# Changes to a minibinder against Protein ApaG from Shewanella

Target, Protein ApaG: MSFPIDSIKIKVESHFLAQQSSLLEGKYVFSYTVTIVNLSDINVTLKSRHWIITDANGAESQVKGPGVVGETPTIAPNNAYQYTSGTVFETPVGFMHGRYTMESGLGETFEASIPSFRLAMPGVMQ
Starting binder: MSEDNFLSKETFLFLILIVILQILKKEIKRYIKEIEDEEFKKEYKIIEKEIEQIEKKLKEYFI

Folding the sequences together gives this model.
């Protein structure tokens, strides 16, 4: 009866957006692209997201909301969904992780973990 | 050829707006500390709260 959560694979890539950043004002802007792959044999629908965001000073914040970039996509078996969004840090390095609340085509609700990823301005040591 | 990695116009504007709102909020907070008239200070605190609400909604929708 349980959906095989391990069949949902998530990776994230981030990029520093120098033109949108203001180092003078301490604003470091990043884009991130999420790829979600459904390796199961059942449709899955992304319902909501929960981000946990940590800057280089250890300050933590959270963001929750329905869908992603205004969408609640359904991902067919052996298919992928990709989207790009962005965020603003007050430090040149930070981290994000979280989870998606998803629903299988059989109506079961489950959470898929989003792996932690680093967001860093180029040239920052470690 | 366009790729799926293209940053949408909406996301671009959201990021600019977040930066601008955060800078504006910091300047208003700094100015509030210098205001002696309590009624005038209250008006700027209302503006600060409105900016915070807009920033929060943008983050909840876009991040």
């Amino acid at each position: 009866m349980s959906f095989p959560i391990d069949s949902i694979k998530i990776k994230v890539e981030s990029h520093f957006l120098a033109q949108q950043s203001s180092l003078l004002e301490g604003k470091y802007v990043f884009s991130y692209t999420v790829t979600i792959v459904n390796l199961s044999d059942i449709n899955v629908t992304l319902k909501s997201r929960h981000w946990i965001i940590t800057d280089a000073n250890g300050a933590e914040s959270q963001v929750k909301g329905p869908g992603v970039v205004g969408e609640t996509p359904t991902i067919a078996p052996n298919n992928a969904y990709q989207y790009t969004s962005g965020t603003v840090f007050e430090t040149p390095v930070g981290f994000m992780h979280g989870r998606y609340t998803m629903e299988s085509g059989l109506g079961e609700t489950f959470e898929a973990s989003i792996p932690s990823f680093r967001l860093a301005m180029p040239g920052v040591m470690q | 050829m366009s790729e799926d990695n293209f940053l949408s116009k909406e996301t671009f504007l959201f990021l600019i707006l977040i930066v601008i709102l955060q800078i504006l909020k910091k300047e208003i907070k700094r100015y509030i500390k210098e205001i002696e008239d309590e009624e005038f200070k209250k008006e700027y605190k209302i503006i600060e709260k409105e900016i915070e609400q807009i920033e929060k909604k943008l983050k909840e929708y876009f991040i």

Every gain, loss and neutral result below is a computational estimate, as are the structures; none has been measured.

## Helix 1 and the C-terminal segment

The first variant carries the changes L15→Y and Q22→L, both in the binder's helix 1. L15 sits against V29, G86 and T87 of the target, while Q22 hydrogen-bonds to target K27. Computed binding goes down sharply, and the starting design remains the best so far. The model places neither new side chain reliably. Tyrosine is larger than leucine and adds a polar hydroxyl, which may suit this site poorly, but the two changes are not separated.

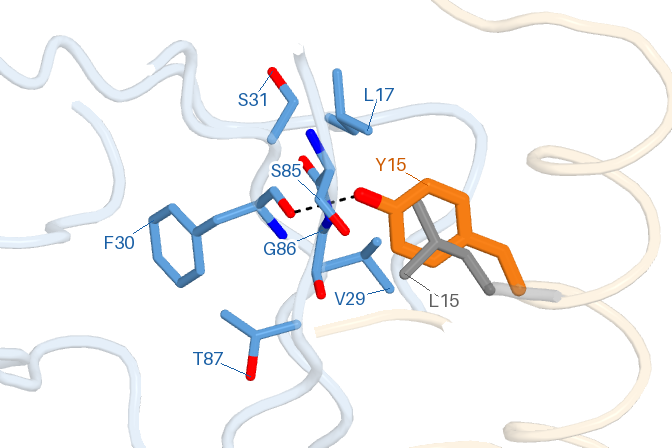
L15→Y near target V29, G86 and T87, with the old side chain in gray, the new one in orange and the target's residues in blue. The close-ups each come from a single predicted structure, whose polar contacts are dashed; only those that persist from model to model count as bonds in the text.

The next variant changes E60→W and F62→E near the end of the binder. Both residues use their backbones to hydrogen-bond with the target, E60 to R49 and F62 to S85. The pair is predicted to be very harmful and is dropped. No dependable contacts can be read for W60 or E62. One possible reason is charge: the variant loses an acidic group near the positive R49.

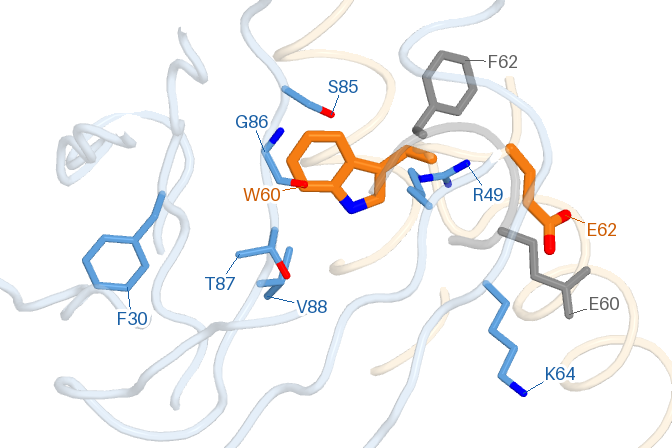
E60→W and F62→E, laid onto the earlier design's pose, near target R49 and S85.

## Along helix 1

F14→L is a single change in helix 1, where F14 makes only marginal contact with target G86. The variant is a poorer predicted binder, so F14 stays. The position of L14 is uncertain. Leucine is smaller and lacks the aromatic ring, which may matter, though so slight a contact does not really explain the loss.

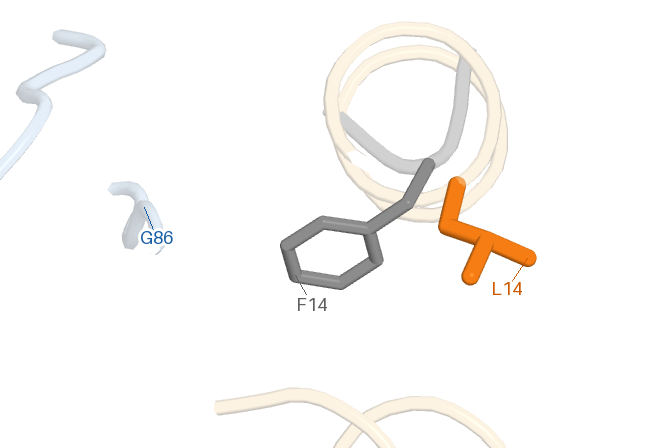
F14→L beside target G86.

L7→M, in the loop before helix 1, is paired with K26→F, toward the helix's far end. L7 lightly touches target L17, S31 and T84; K26 lies close to target E25. Computed binding goes down, and both original residues are kept. Neither replacement has a trustworthy placement. Losing a positive charge near the negative E25 may contribute, but the share of each change is unknown.

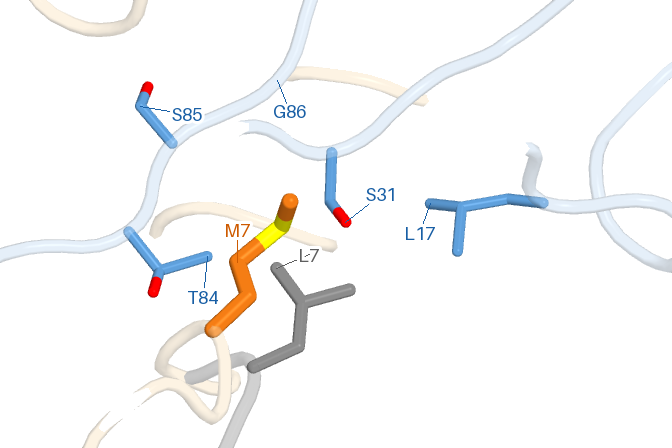
L7→M near target L17, S31 and T84.

The following variant combines L15→F with I18→V. In the best design so far, L15 contacts target V29, G86 and T87, and I18 contacts V88. This is a much poorer predicted binder, and it is set aside. The new contacts cannot be resolved. Phenylalanine is bulkier than leucine and valine smaller than isoleucine, so a mismatch in size is plausible at either position.

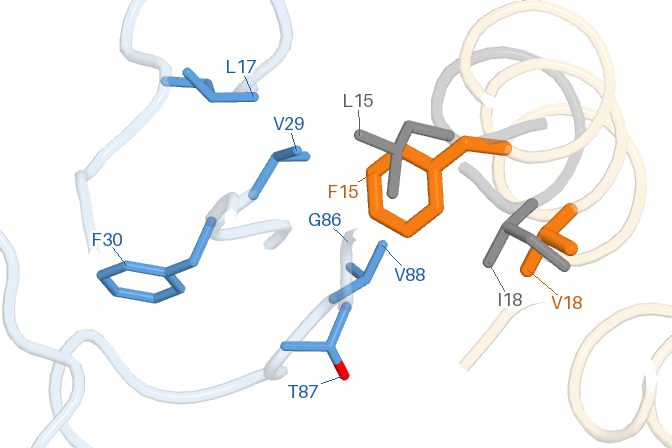
L15→F and I18→V near target V29, G86, T87 and V88.

L15→Y appears again, now with I23→E. L15 has the same neighbors as before, and I23 rests against target E25. Computed binding drops steeply; the best design so far is unchanged. Again the model offers no reliable view of the new residues. E23 would bring a negative charge toward the negative E25, a likely source of repulsion, although Y15 may account for some or all of the loss.

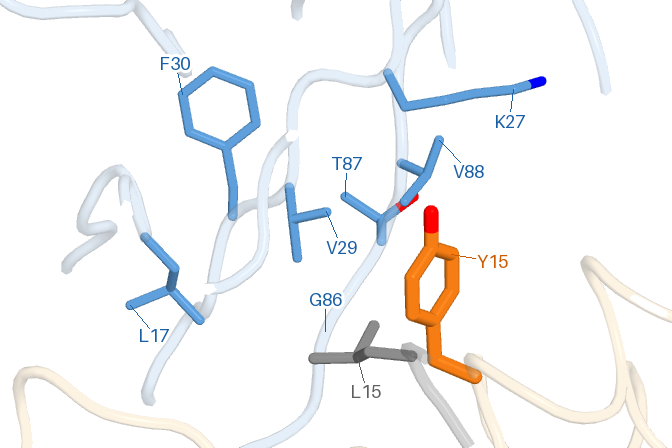
L15→Y near target V29, G86 and T87.

I16→L tests a residue that only grazes target Q20. The change is predicted to be harmless, with computed binding about level, and I16 is retained. L16 has no lasting contact with the target. Isoleucine and leucine are similar in size and both nonpolar, which fits the small effect.

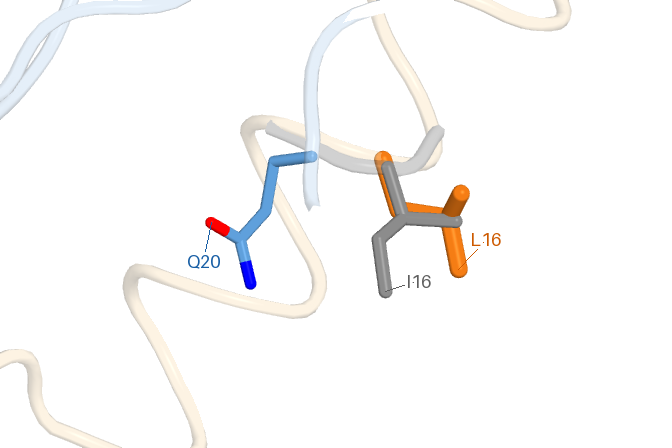
I16→L beside target Q20.

I23→V in helix 1 is combined with F62→Y in the C-terminal segment. I23 lies against target E25, and the backbone of F62 hydrogen-bonds to target S85. The variant is predicted to bind about as well as the best design so far, which is kept. V23 still meets E25, and the backbone of Y62 still bonds to S85. Both replacements are conservative: one stays aliphatic, the other aromatic.

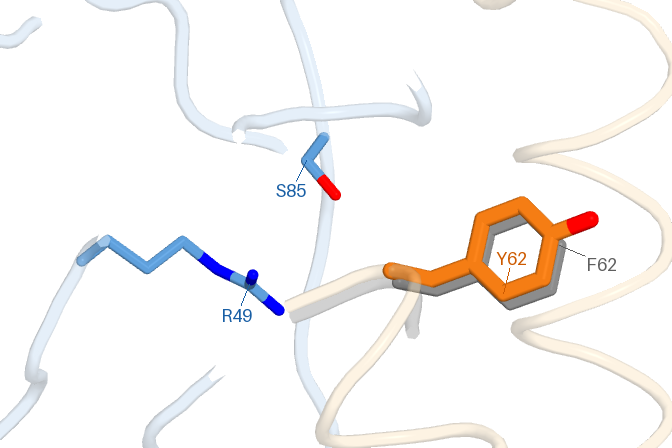
F62→Y near target R49 and S85.

L15→V and I23→F change size in opposite directions. L15 contacts target V29, G86 and T87, and I23 contacts E25. Computed binding goes far down, so neither change is carried forward. Contacts for V15 and F23 remain unclear. Valine may be too small to fill the space leucine occupies, but the larger F23 could equally be at fault.

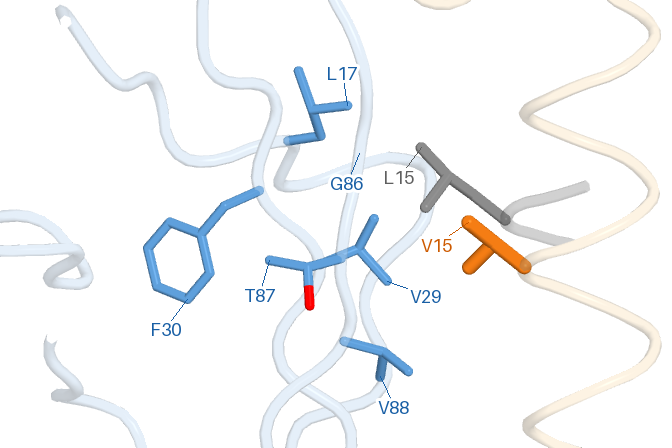
L15→V near target V29, G86 and T87.

## The C-terminal segment and helix 1 together

Y61→K is a single change between E60 and F62. Y61 brushes target R49 and G70. The variant is a better predicted binder and becomes the best design so far. K61 keeps only a light contact with R49. Since lysine and arginine are both positive, that contact does not explain the gain, and its cause stays open.

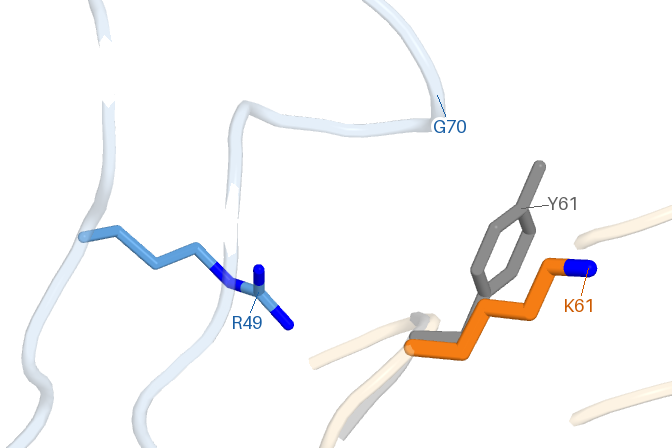
Y61→K near target R49 and G70.

With K61 in place, V19→I is joined by F62→N. V19 contacts target K27 and V88; F62 has its backbone hydrogen bond to S85. Computed binding goes down, and both originals stay. I19 keeps its neighbors, and the backbone of N62 keeps its bond. Elsewhere, binder L7 gains contact with target L17, S31 and S85, while I18 loses V88. The loss of the aromatic ring at position 62 is a possible reason.

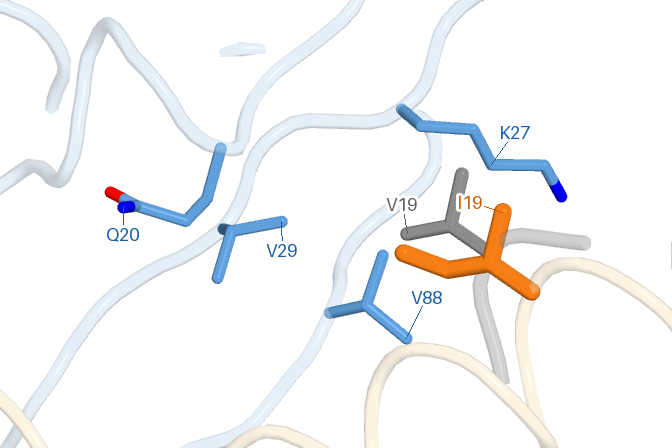
V19→I near target K27 and V88.

L15→M and V19→H alter neighboring turns of helix 1. L15 contacts target V29, G86 and T87; V19 contacts K27 and V88. This variant is a far poorer predicted binder and is discarded. The binder shifts. M15 meets G86, T87 and V88 but not V29, while the H19 side chain hydrogen-bonds to the backbone of E25 and still touches K27. L7 gains contact with L17 and G86 and a backbone hydrogen bond to Q20, but T11 loses S85 and Q22 loses K27. Polar histidine may replace valine poorly beside V88.

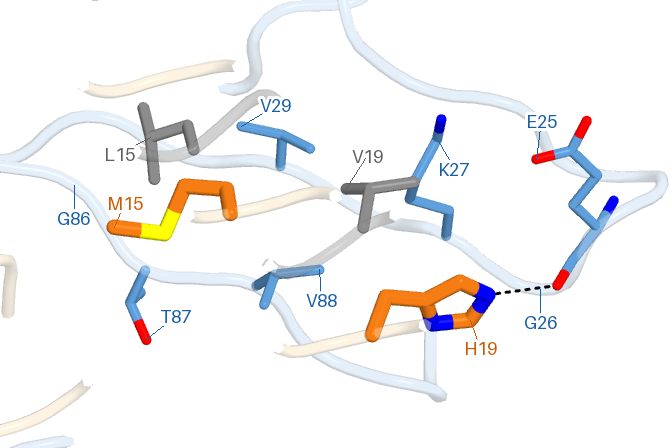
L15→M and V19→H near target E25, K27, V29, G86, T87 and V88.

T11→V and E27→R come next, near opposite ends of helix 1. T11 contacts target S85, whereas E27 has no lasting target contact. Computed binding goes up by a large margin, and both changes are carried forward. V11 keeps S85, R27 forms a salt bridge with target E25, and the backbone of binder K59 gains a hydrogen bond to R49. The new pairing of opposite charges is a plausible reason, though T11→V is not tested apart from it.

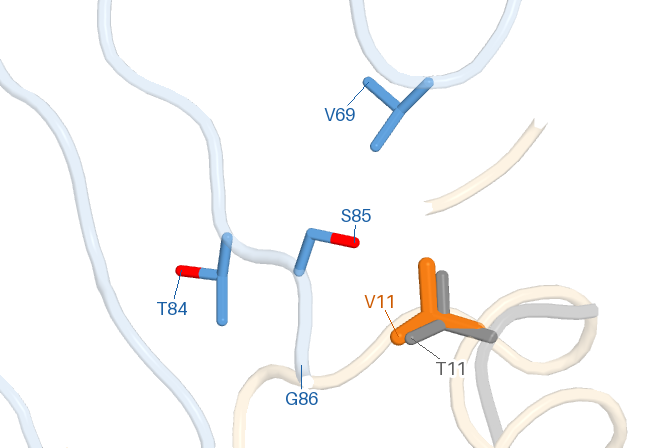
T11→V near target S85 and G86.

F12→P and I63→V touch both ends of the interface. F12 lies against target Q20. Binder I63 has a backbone hydrogen bond to R49 and contacts target V63 and T87. The variant is predicted to be harmful, and it is not kept. P12 has no steady contact; binder V63 retains the backbone bond and target V63 but loses T87, while F14 gains G86. Losing the large aromatic side chain at position 12 may be costly.

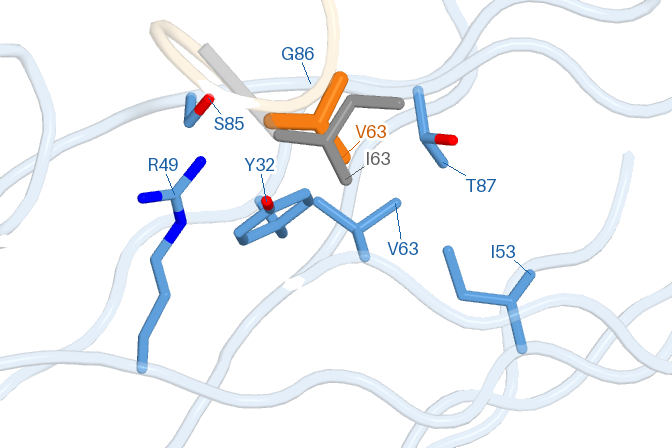
I63→V near target R49, V63 and T87.

## Helix 1 near target K27, V88 and E90

This variant pairs L15→Y with E60→L. L15 contacts target V29, G86 and T87, and the backbone of E60 bonds to R49. Computed binding falls heavily, leaving the best design so far as it was. No firm contacts emerge for either new residue. L60 lacks the negative charge that E60 holds near R49, which may add to any misfit of Y15.

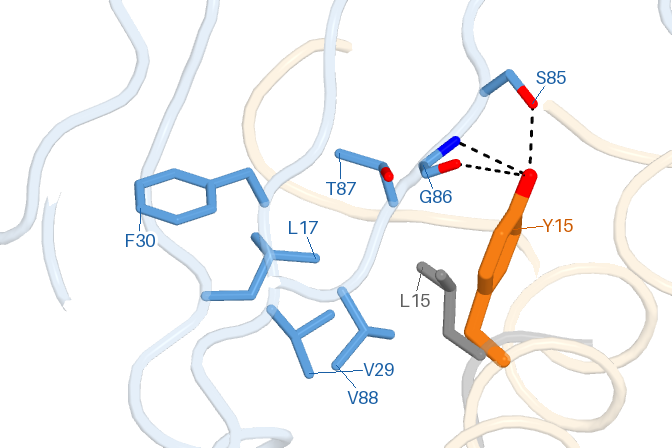
L15→Y near target V29, G86 and T87.

I18→M and Q22→M place methionines on the same helix. I18 contacts target V88, and Q22 hydrogen-bonds to K27. The pair is predicted to be helpful and enters the best design so far. M18 now only skims V88, but M22 contacts K27, V88 and E90; binder K59 also gains contact with target V63. M22's long, nonpolar side chain probably helps by covering more of the target, though I18→M is not isolated.

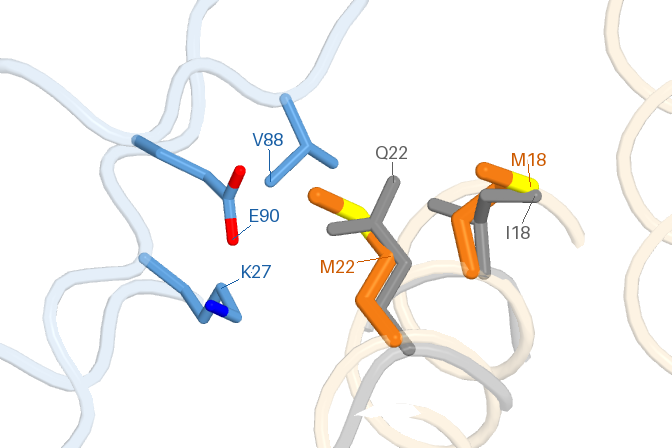
I18→M and Q22→M near target K27, V88 and E90.

## The two ends of the binder chain

E60→D shortens an acidic side chain whose backbone bonds to target R49. Computed binding is essentially level, so E60 stays. D60 keeps the backbone bond, although K59 loses target V63 and binder I63 loses a backbone bond to W51. Keeping the negative charge near R49 may be why the change is tolerated.

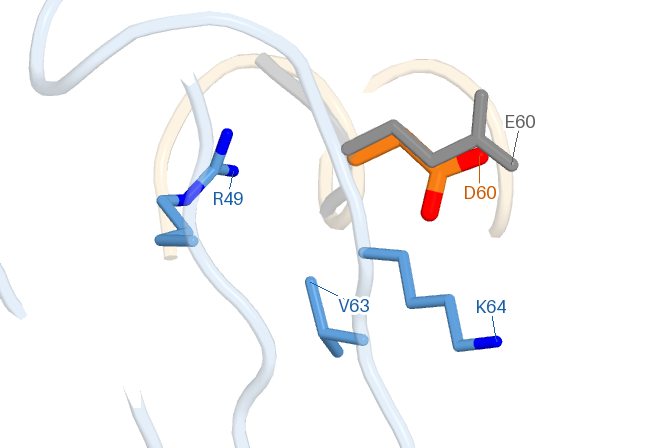
E60→D near target R49 and V63.

L7→A and F12→R both replace larger nonpolar side chains. L7 lightly touches target L17, S31, T84 and S85, and F12 lies against Q20. The variant is a poorer predicted binder and is rejected. A7 reaches only T84, and R12 merely grazes Q20. Binder E3 gains contact with L17 and side-chain hydrogen bonds to the backbones of A18 and Q19. These do not offset the loss, perhaps because nonpolar contact is given up.

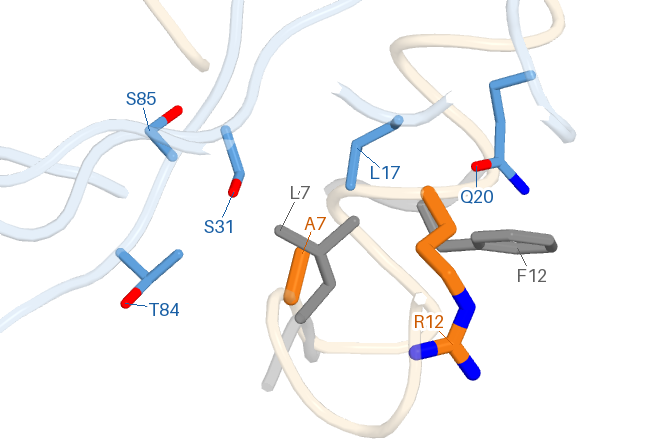
L7→A and F12→R near target L17, Q20, S31, T84 and S85.

E3→P is combined with I63→V. E3 has no lasting target contact; the backbone of binder I63 bonds to R49 and W51, and its side chain meets target V63 and T87. The pair is predicted to be harmless, and the best design so far is retained. P3 remains without steady contact. Binder V63 keeps everything but the bond to W51, while the K26 side chain gains a hydrogen bond to the backbone of E25. Valine's similar, nonpolar character fits the small effect.

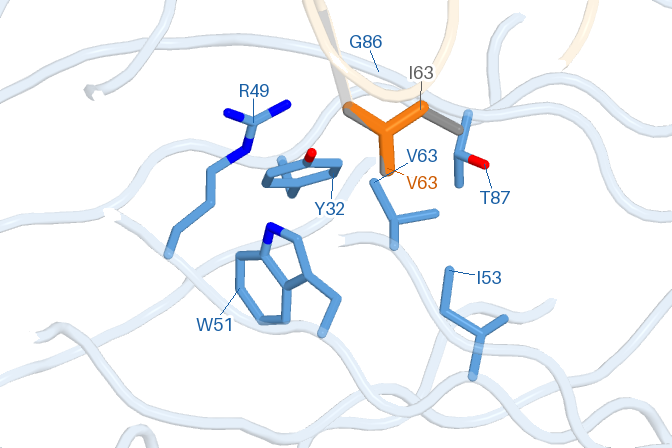
I63→V near target R49, W51, V63 and T87.

## The final design

The overall best combines T11→V, I18→M, Q22→M, E27→R and Y61→K, and is a far better predicted binder than the start.

Final binder: MSEDNFLSKEVFLFLILMVILMILKKRIKRYIKEIEDEEFKKEYKIIEKEIEQIEKKLKEKFI

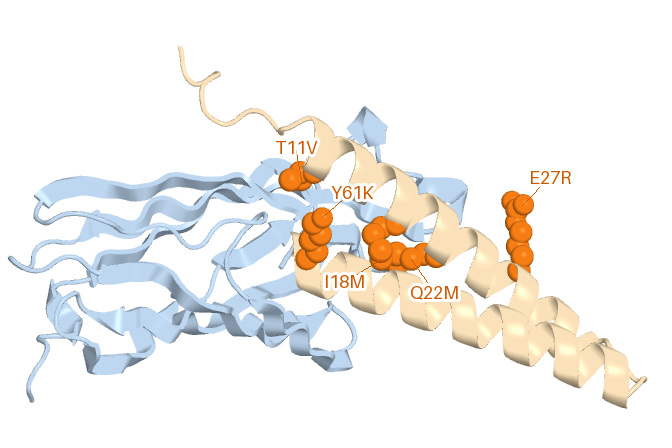
The whole final complex, with the target in pale blue, the binder in pale orange and the side chains that differ from the start as orange spheres.

## What this target wants from a binder

The predictions favor a nonpolar helix 1 face against target V29, G86, T87 and V88. L15 is its most sensitive position: tyrosine, phenylalanine, valine and methionine all accompany large predicted losses, though always beside another change. V19 is best kept nonpolar, and a long nonpolar residue at 22 looks favorable. F12 and F14 are worth keeping as large aromatics, with the evidence clearer for F14, which was changed alone.

Near target E25, the predictions favor positive charge at 27 and a small aliphatic residue at 23, and they advise against negative charge there. At the C-terminal end, the backbone bonds to R49 and S85 recur in the best design. Position 60 appears to want an acid, position 62 an aromatic, and position 63 isoleucine or valine. Lysine at 61 is favored for reasons the contacts leave unexplained.